The target is bacterial 6-carboxy-5,6,7,8-tetrahydropterin synthase. Its binding site spans neighbouring strands, the loops beside them and a glutamate on a helix.

Target sequence: MSWKLKVRDKFSAAHYLREYQGKCEKLHGHTFQVEVEIAVRELDQTGLGIDFIEIKKKLADVLPDHKLLNEVYDFNPSAENLAREIYHRLKESYPVTAVTVWESEDAAATYTED

Starting minibinder, 85 residues: GGSADFEALSDRFESIFDKLADAAERSGDYEAYYRQAKQVLLNYFEANRNNMTFEQRAAFLIFLEMLKDESGDDDDFYAYIYSNG

Modelled complex:
């Protein structure tokens, strides 16, 4: 039995994507919404798992806000690759189970390792 | 950014927008913030659209996207910039 804590943040960045056939999208600005999911198996004496403020601060620290993503990362900065990268950065501090990155209001990529 | 051009323009816009945001917080007039921020970006665009380096364009586009997202506004200003940038 466990609880799932969810925290969201967003960041604005610039990127371009290489298409499968080598074509590049034009450079553009984009706002990404990100959700992290963290598994908690125990609560403290007050019924709390992990402090949401602490999680939000760490999430903000790993998000590439106001960056040109193609210069920050070695990979093509798609929603899928960003979700995987953010997952591994947060896994260093928390028992992360999923990271979701929204490409738009209607479309997202979620990275898990189960 | 890996270049001085990205960082310099990004720092400049951040400084300007922080001052505009501080003024809006003190006055309670956030509509003035968005109007003034748009004017800053428009002035920069008109002066530099043909002379921005790739890295300067990246910094400009980040602040444009941030402002569009924060305002929830989709007016002719953004359409003009995106169509001509």
């Amino acid at each position: 039995m466990s609880w799932k804590l969810k925290v969201r943040d967003k960041f604005s960045a610039a990127h371009y994507l290489r298409e499968y056939q080598g074509k590049c999208e034009k450079l553009h600005g984009h706002t990404f919404q990100v959700e992290v999911e963290i598994a908690v198996r125990e609560l403290d004496q007050t019924g709390l798992g992990i402090d949401f403020i602490e999680i939000k601060k760490k999430l903000a620290d790993v998000l590439p806000d106001h960056k040109l993503l193609n210069e920050v990362y070695d990979f093509n900065p798609s929603a899928e690759n960003l979700a995987r990268e953010i997952y591994h950065r947060l896994k260093e501090s928390y028992p992360v189970t999923a990271v979701t990155v929204w490409e738009s209001e209607d479309a997202a990529a979620t990275y898990t390792e189960d | 950014g890996g270049s001085a051009d990205f960082e310099a323009l990004s720092d400049r816009f951040e400084s300007i927008f922080d001052k505009l945001a501080d003024a809006a917080e003190r006055s309670g007039d956030y509509e003035a913030y968005y109007r003034q921020a748009k004017q800053v970006l428009l002035n920069y665009f008109e002066a530099n659209r043909n002379n921005m380096t790739f890295e300067q364009r990246a910094a400009f586009l980040i602040f444009l996207e941030m402002l569009k997202d924060e305002s929830g506004d989709d007016d002719d200003f953004y359409a003009y910039i995106y169509s001509n940038g």

The binder lays helix 3 across the site, from Phe54 at the target's loop residues Tyr16, Leu27 and Leu68 to Asp69 at its strand residues Lys10 and Thr31. All structures and outcomes here are computed predictions, unverified by experiment. Each candidate is made from, and compared with, the best design so far, called the template. Edits carry forward only when a candidate becomes the template.

Candidate 1 combines p.Glu55Asp and p.Phe63Leu on helix 3 and scores below the template. Binder Glu55 sits near the target's like-charged Glu71, while Phe63 rests on target His66. Aspartate keeps the negative charge and leucine gives up an aromatic ring, but the candidate has no reliable bound position to show which matters.

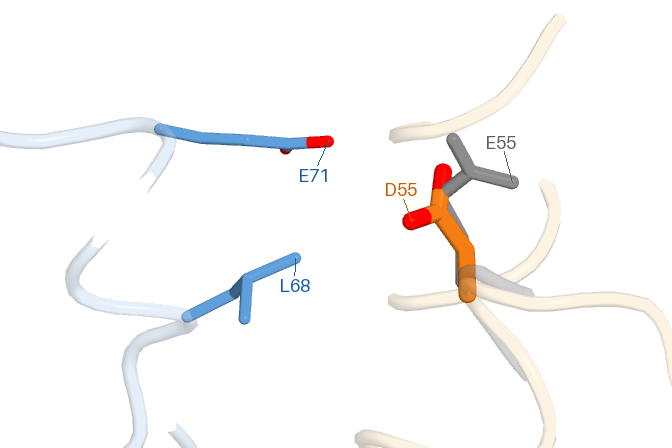
The edit p.Glu55Asp, old side chain gray and new orange, with target Leu68 and Glu71 in blue. Dashes in these pictures mark polar contacts in a single prediction; a bond that most other predictions lack is treated as absent in the text.

Candidate 2, with p.Glu55Lys and p.Ala58Met, comes out far behind in the prediction, and its placement is uncertain. Lysine ought to suit target Glu71, so suspicion falls on methionine, which may not fit where binder Ala58 meets target Leu27 and Leu68.

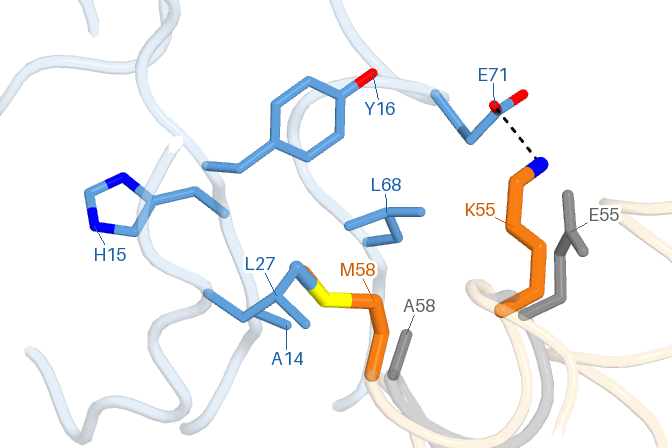
The edits p.Ala58Met and p.Glu55Lys with target residues including Leu27, Leu68 and Glu71.

Candidate 3 carries p.Gly2Ser and scores about level with the template, which stays. At the start of helix 1, neither residue makes lasting contact with the target.

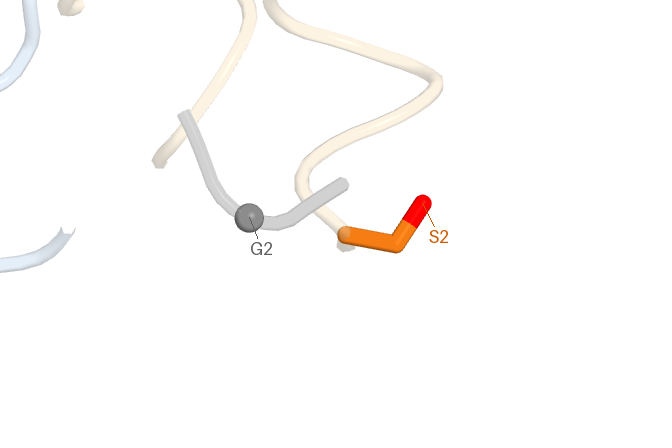
The edit p.Gly2Ser, with the old binder overlaid on the new pose and no target residue nearby.

With p.Phe54Trp, p.Glu55Val and p.Phe63Pro, candidate 4 has far weaker predicted binding. No dependable complex emerges. Tryptophan may crowd the target loops that accommodate Phe54, and valine forms helices poorly. Proline removes the ring against target His66 and, lacking a backbone amide hydrogen, may disrupt helix 3.

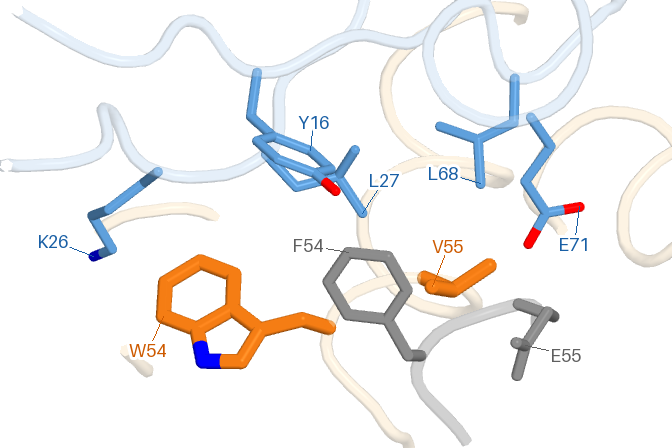
The edits p.Phe54Trp and p.Glu55Val, overlaid on the template's pose, near target Tyr16, Leu27 and Glu71.

Candidate 5 makes the edit p.Asp69Tyr and scores above the template, replacing it. Aspartate forms a salt bridge with target Lys10 and touches Thr31. Tyrosine lies against both and hydrogen-bonds to target Gln33. The ring's broad surface and far-reaching hydroxyl apparently outweigh the lost charge pair.

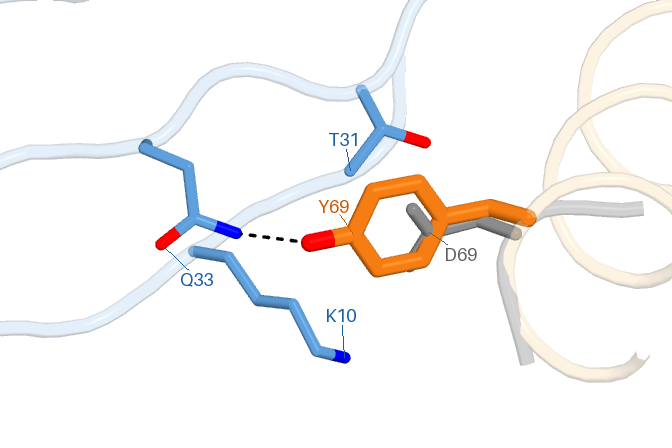
The edit p.Asp69Tyr with target Lys10, Thr31 and Gln33.

Candidate 6 joins p.Phe54Trp, p.Leu61Ala and p.Ile62Ala, and predicted affinity is far lower. In the template, Leu61 covers target Leu27 and His28, and Ile62 nestles among target Ala13, Ala14, His66 and Lys67. Alanines would strip away much of this central packing, although the candidate cannot be placed reliably and tryptophan may share the blame.

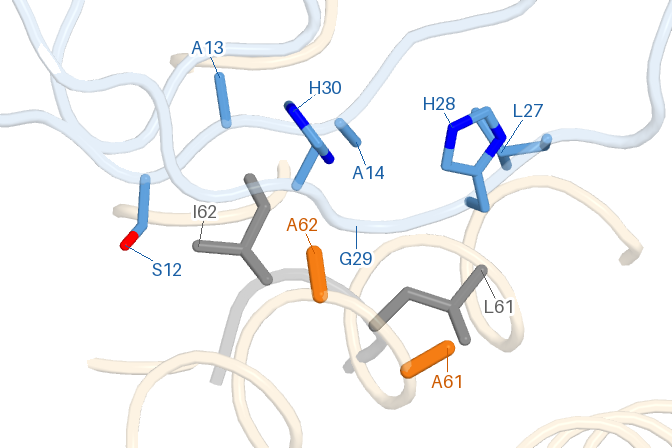
The edits p.Ile62Ala and p.Leu61Ala, overlaid on the template's pose, near target Ala13, Ala14, Leu27 and His28.

In candidate 7, p.Phe6Ser and p.Tyr69Trp together are expected to hurt. On helix 1, serine loses the contact that Phe6 makes with target Lys67. Tryptophan spreads over target Lys10, Thr31 and Gln33 but lacks tyrosine's hydrogen bond. Either loss could account for the decline.

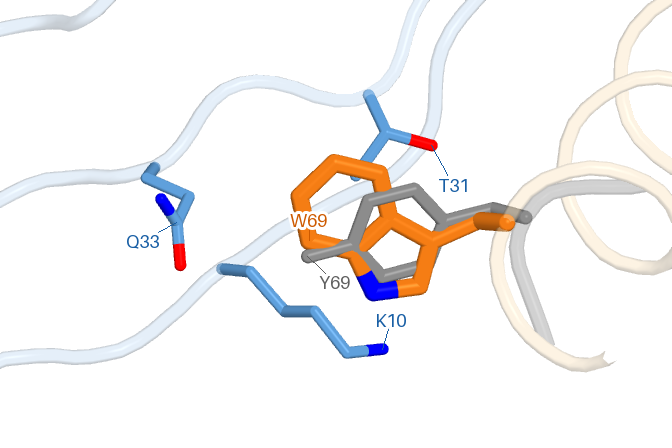
The edit p.Tyr69Trp with target Lys10, Thr31 and Gln33.

Candidate 8 pairs p.Glu65Tyr with p.Tyr69Glu and scores far below the template. Binder Glu65 lies along target Gly29, His30 and Thr31, hydrogen-bonding to the threonine's backbone and side chain. A ring may be too bulky there, while position 69 gives up its useful tyrosine. No trustworthy complex is available to check either idea.

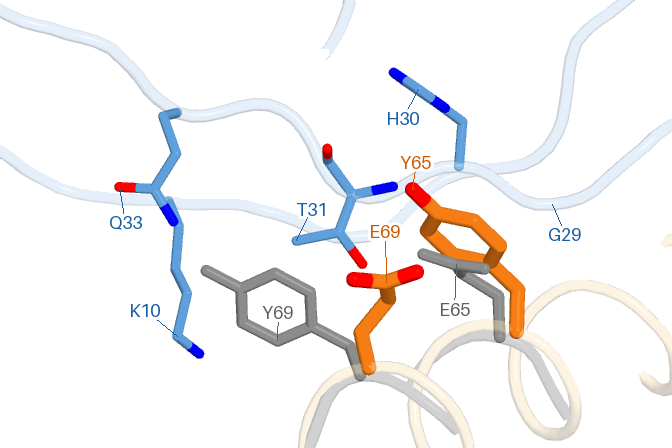
The edits p.Glu65Tyr and p.Tyr69Glu, overlaid on the template's pose, near target Lys10, His30, Thr31 and Gln33.

Candidate 9, with p.Glu55His and p.Phe63Tyr, comes out ahead in the prediction and becomes the template. Histidine replaces a like-charge encounter with packing and a hydrogen bond to target Glu71, while Tyr63 keeps a ring on target His66. The contacts point toward histidine as the reason, but neither edit is tested alone.

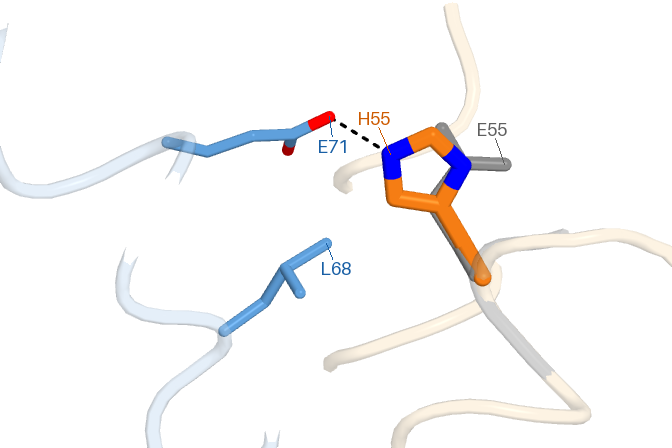
The edit p.Glu55His with target Leu68 and Glu71.

Candidate 10 carries p.Phe54Leu and p.Tyr69Gln, and predicted binding is far weaker. Whereas Phe54 presses against target Tyr16 and Leu27, leucine only grazes Leu27 and Leu68. Glutamine retains target Thr31 but loses Lys10 and Gln33. Binder His55 also loses its hydrogen bond to target Glu71. Both ends of the interface seem to loosen, despite a new contact between binder Phe6 and target His66.

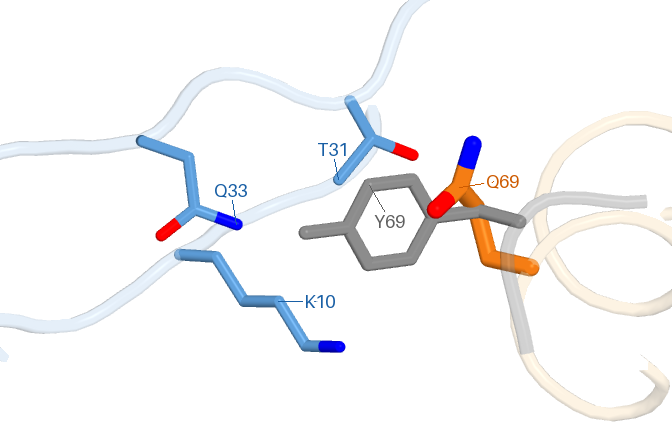
The edit p.Tyr69Gln with target Lys10, Thr31 and Gln33.

The edit p.Arg57Ser, in candidate 11, leaves predicted affinity about unchanged and is not kept. Arginine on helix 3 leans on target Leu27 and serine hardly reaches it, suggesting that this contact contributes little.

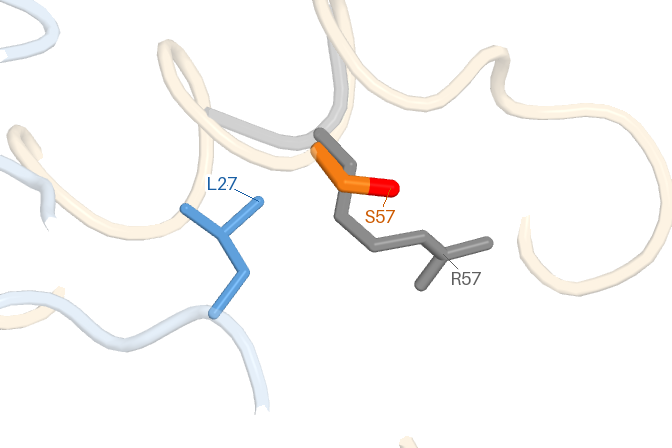
The edit p.Arg57Ser with target Leu27.

Candidate 12 makes the edit p.His55Asp and scores below the template. The hydrogen bond to target Glu71 gives way to neighbouring negative charges, which probably repel. This isolated edit shows that the prediction prefers histidine to aspartate here.

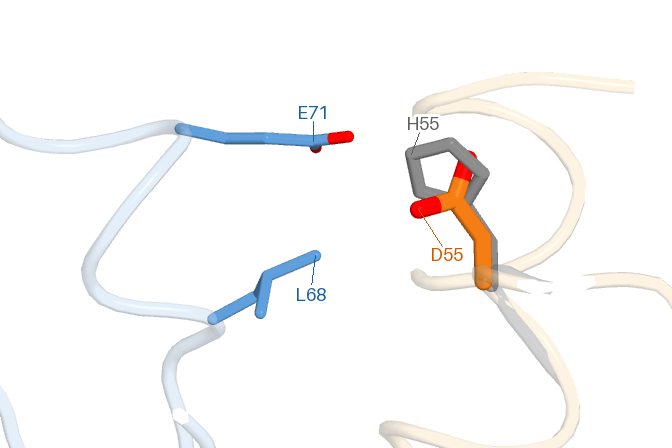
The edit p.His55Asp with target Leu68 and Glu71.

With p.Phe6Gly and p.Phe54Ser, candidate 13 falls far behind in the prediction. Glycine loses the contact with target Lys67, while serine loses target Tyr16 and merely brushes Leu27 and Leu68. Removing both rings probably buries much less nonpolar surface, though their shares cannot be separated.

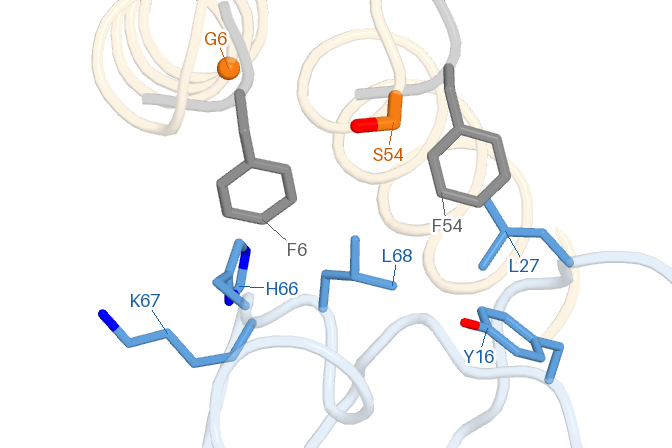
The edits p.Phe54Ser and p.Phe6Gly with target residues including Tyr16, Leu27 and Lys67.

In candidate 14, p.Ala58Tyr is expected to hurt greatly. Alanine's methyl group tucks against target Leu27 and Leu68, and with tyrosine the binder finds no convincing placement. The helix probably sits too close to admit a large side chain, which also fits the methionine result in candidate 2.

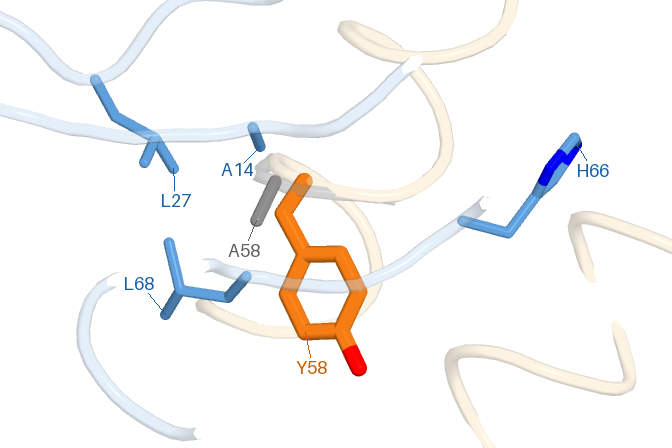
The edit p.Ala58Tyr with target Ala14, Leu27, His66 and Leu68.

Candidate 15 combines p.Ala37Gly, p.Glu65Ser and p.Gly85Gln, and predicted affinity is higher, so all three enter the template. Serine keeps both hydrogen bonds to target Thr31 and still meets Gly29 and His30, though its packing against Thr31 fades, as does that of binder Arg57 against target Leu27. A short side chain may make the same bonds while sacrificing less freedom of motion. Binder positions 37, in helix 2, and 85, in a loop, make no persistent target contact, but their edits could contribute indirectly.

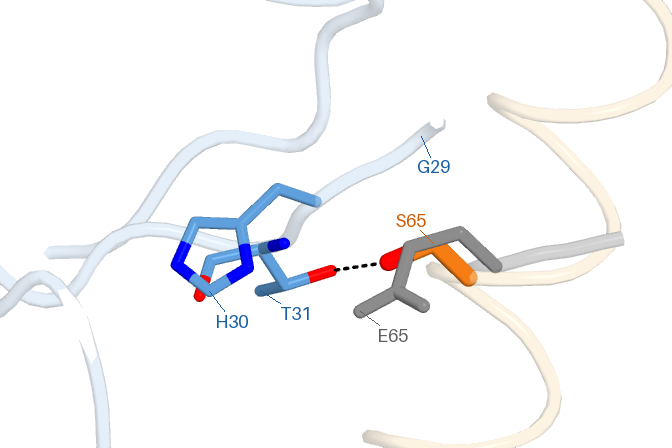
The edit p.Glu65Ser with target Gly29, His30 and Thr31.

Candidate 16 brings together p.Phe54Ile, p.Ala58Leu and p.Leu61Lys and scores far below the template. All three original residues surround target Leu27. Losing a ring, adding bulk and introducing charge could each spoil this hydrophobic cluster, but the new arrangement is too uncertain to say.

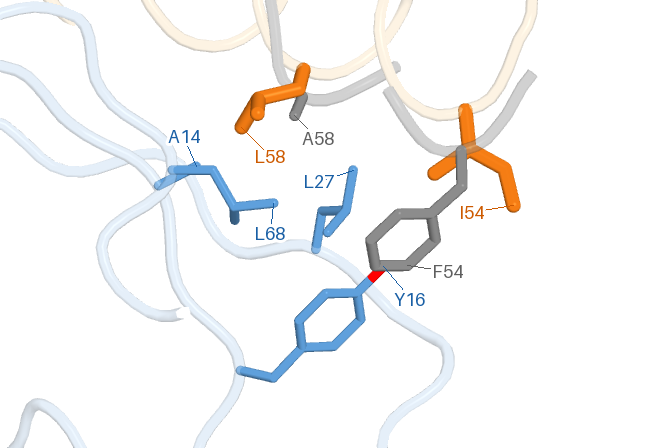
The edits p.Ala58Leu and p.Phe54Ile with target Ala14, Tyr16, Leu27 and Leu68.

For candidate 17, with p.Ile62Tyr and p.Ser65Leu, predicted binding is much weaker. Tyrosine keeps target Ser12 and His66 but loses Ala13, Ala14 and Lys67. Leucine touches target Ser12, Gly29 and His30, yet its side chain cannot hydrogen-bond to Thr31. New contacts from binder Phe6 and Ser10 to target His66 apparently fail to compensate.

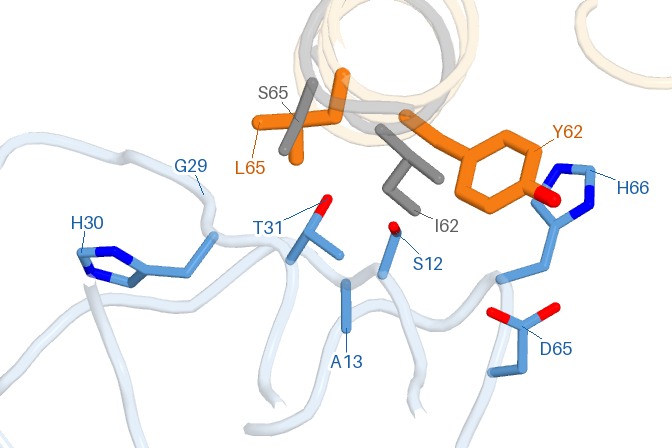
The edits p.Ile62Tyr and p.Ser65Leu with target residues including Ser12, His30, Thr31 and His66.

Candidate 18 carries p.Arg57Leu and roughly ties with the template, which is retained. Leucine settles against target Leu27, which arginine now only skims. As in candidate 11, contact from this position seems to matter little.

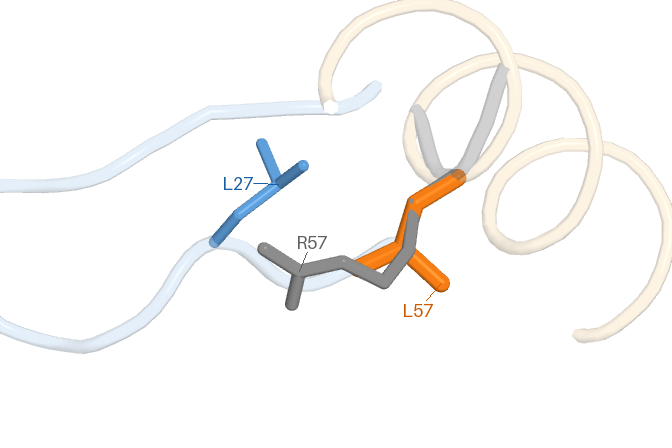
The edit p.Arg57Leu with target Leu27.

The best design overall is candidate 15, which scores far above the start and has a confidently predicted interface. It carries p.Ala37Gly, p.Glu55His, p.Phe63Tyr, p.Glu65Ser, p.Asp69Tyr and p.Gly85Gln.

Final sequence: GGSADFEALSDRFESIFDKLADAAERSGDYEAYYRQGKQVLLNYFEANRNNMTFHQRAAFLIYLSMLKYESGDDDDFYAYIYSNQ

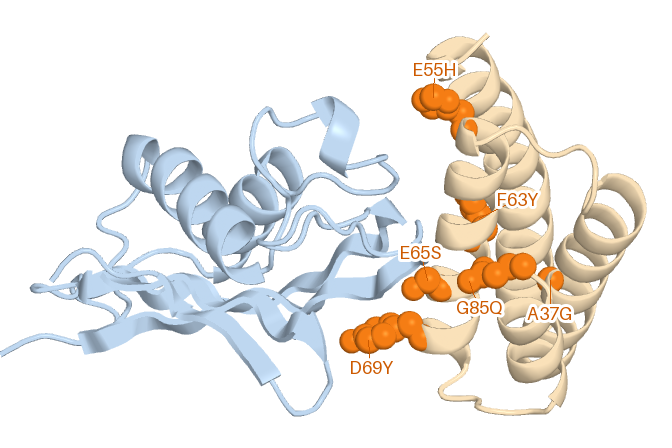
The final complex, target pale blue and binder pale orange, with side chains that differ from the start as orange spheres.

Against this target, the predictions favor a helix with a closely fitted hydrophobic face: aromatic Phe54, small Ala58 and aliphatic Leu61 around target Leu27, and Ile62 between the strand at target Ala13 and the loop at His66. Binder rings at positions 6 and 63 cover target Lys67 and His66, respectively. Much of this evidence comes from combined edits.

The favored polar partners are histidine at binder position 55 for target Glu71, a small hydrogen-bonding residue such as serine at 65 for target Thr31, and tyrosine at 69 for target Lys10 and Gln33. Binder positions 2 and 57 tolerate the changes tried. The predictions argue against negative charge at 55, bulk at 58, large nonpolar or aromatic residues at 65, proline in helix 3, and replacing Phe54, Leu61 or Ile62.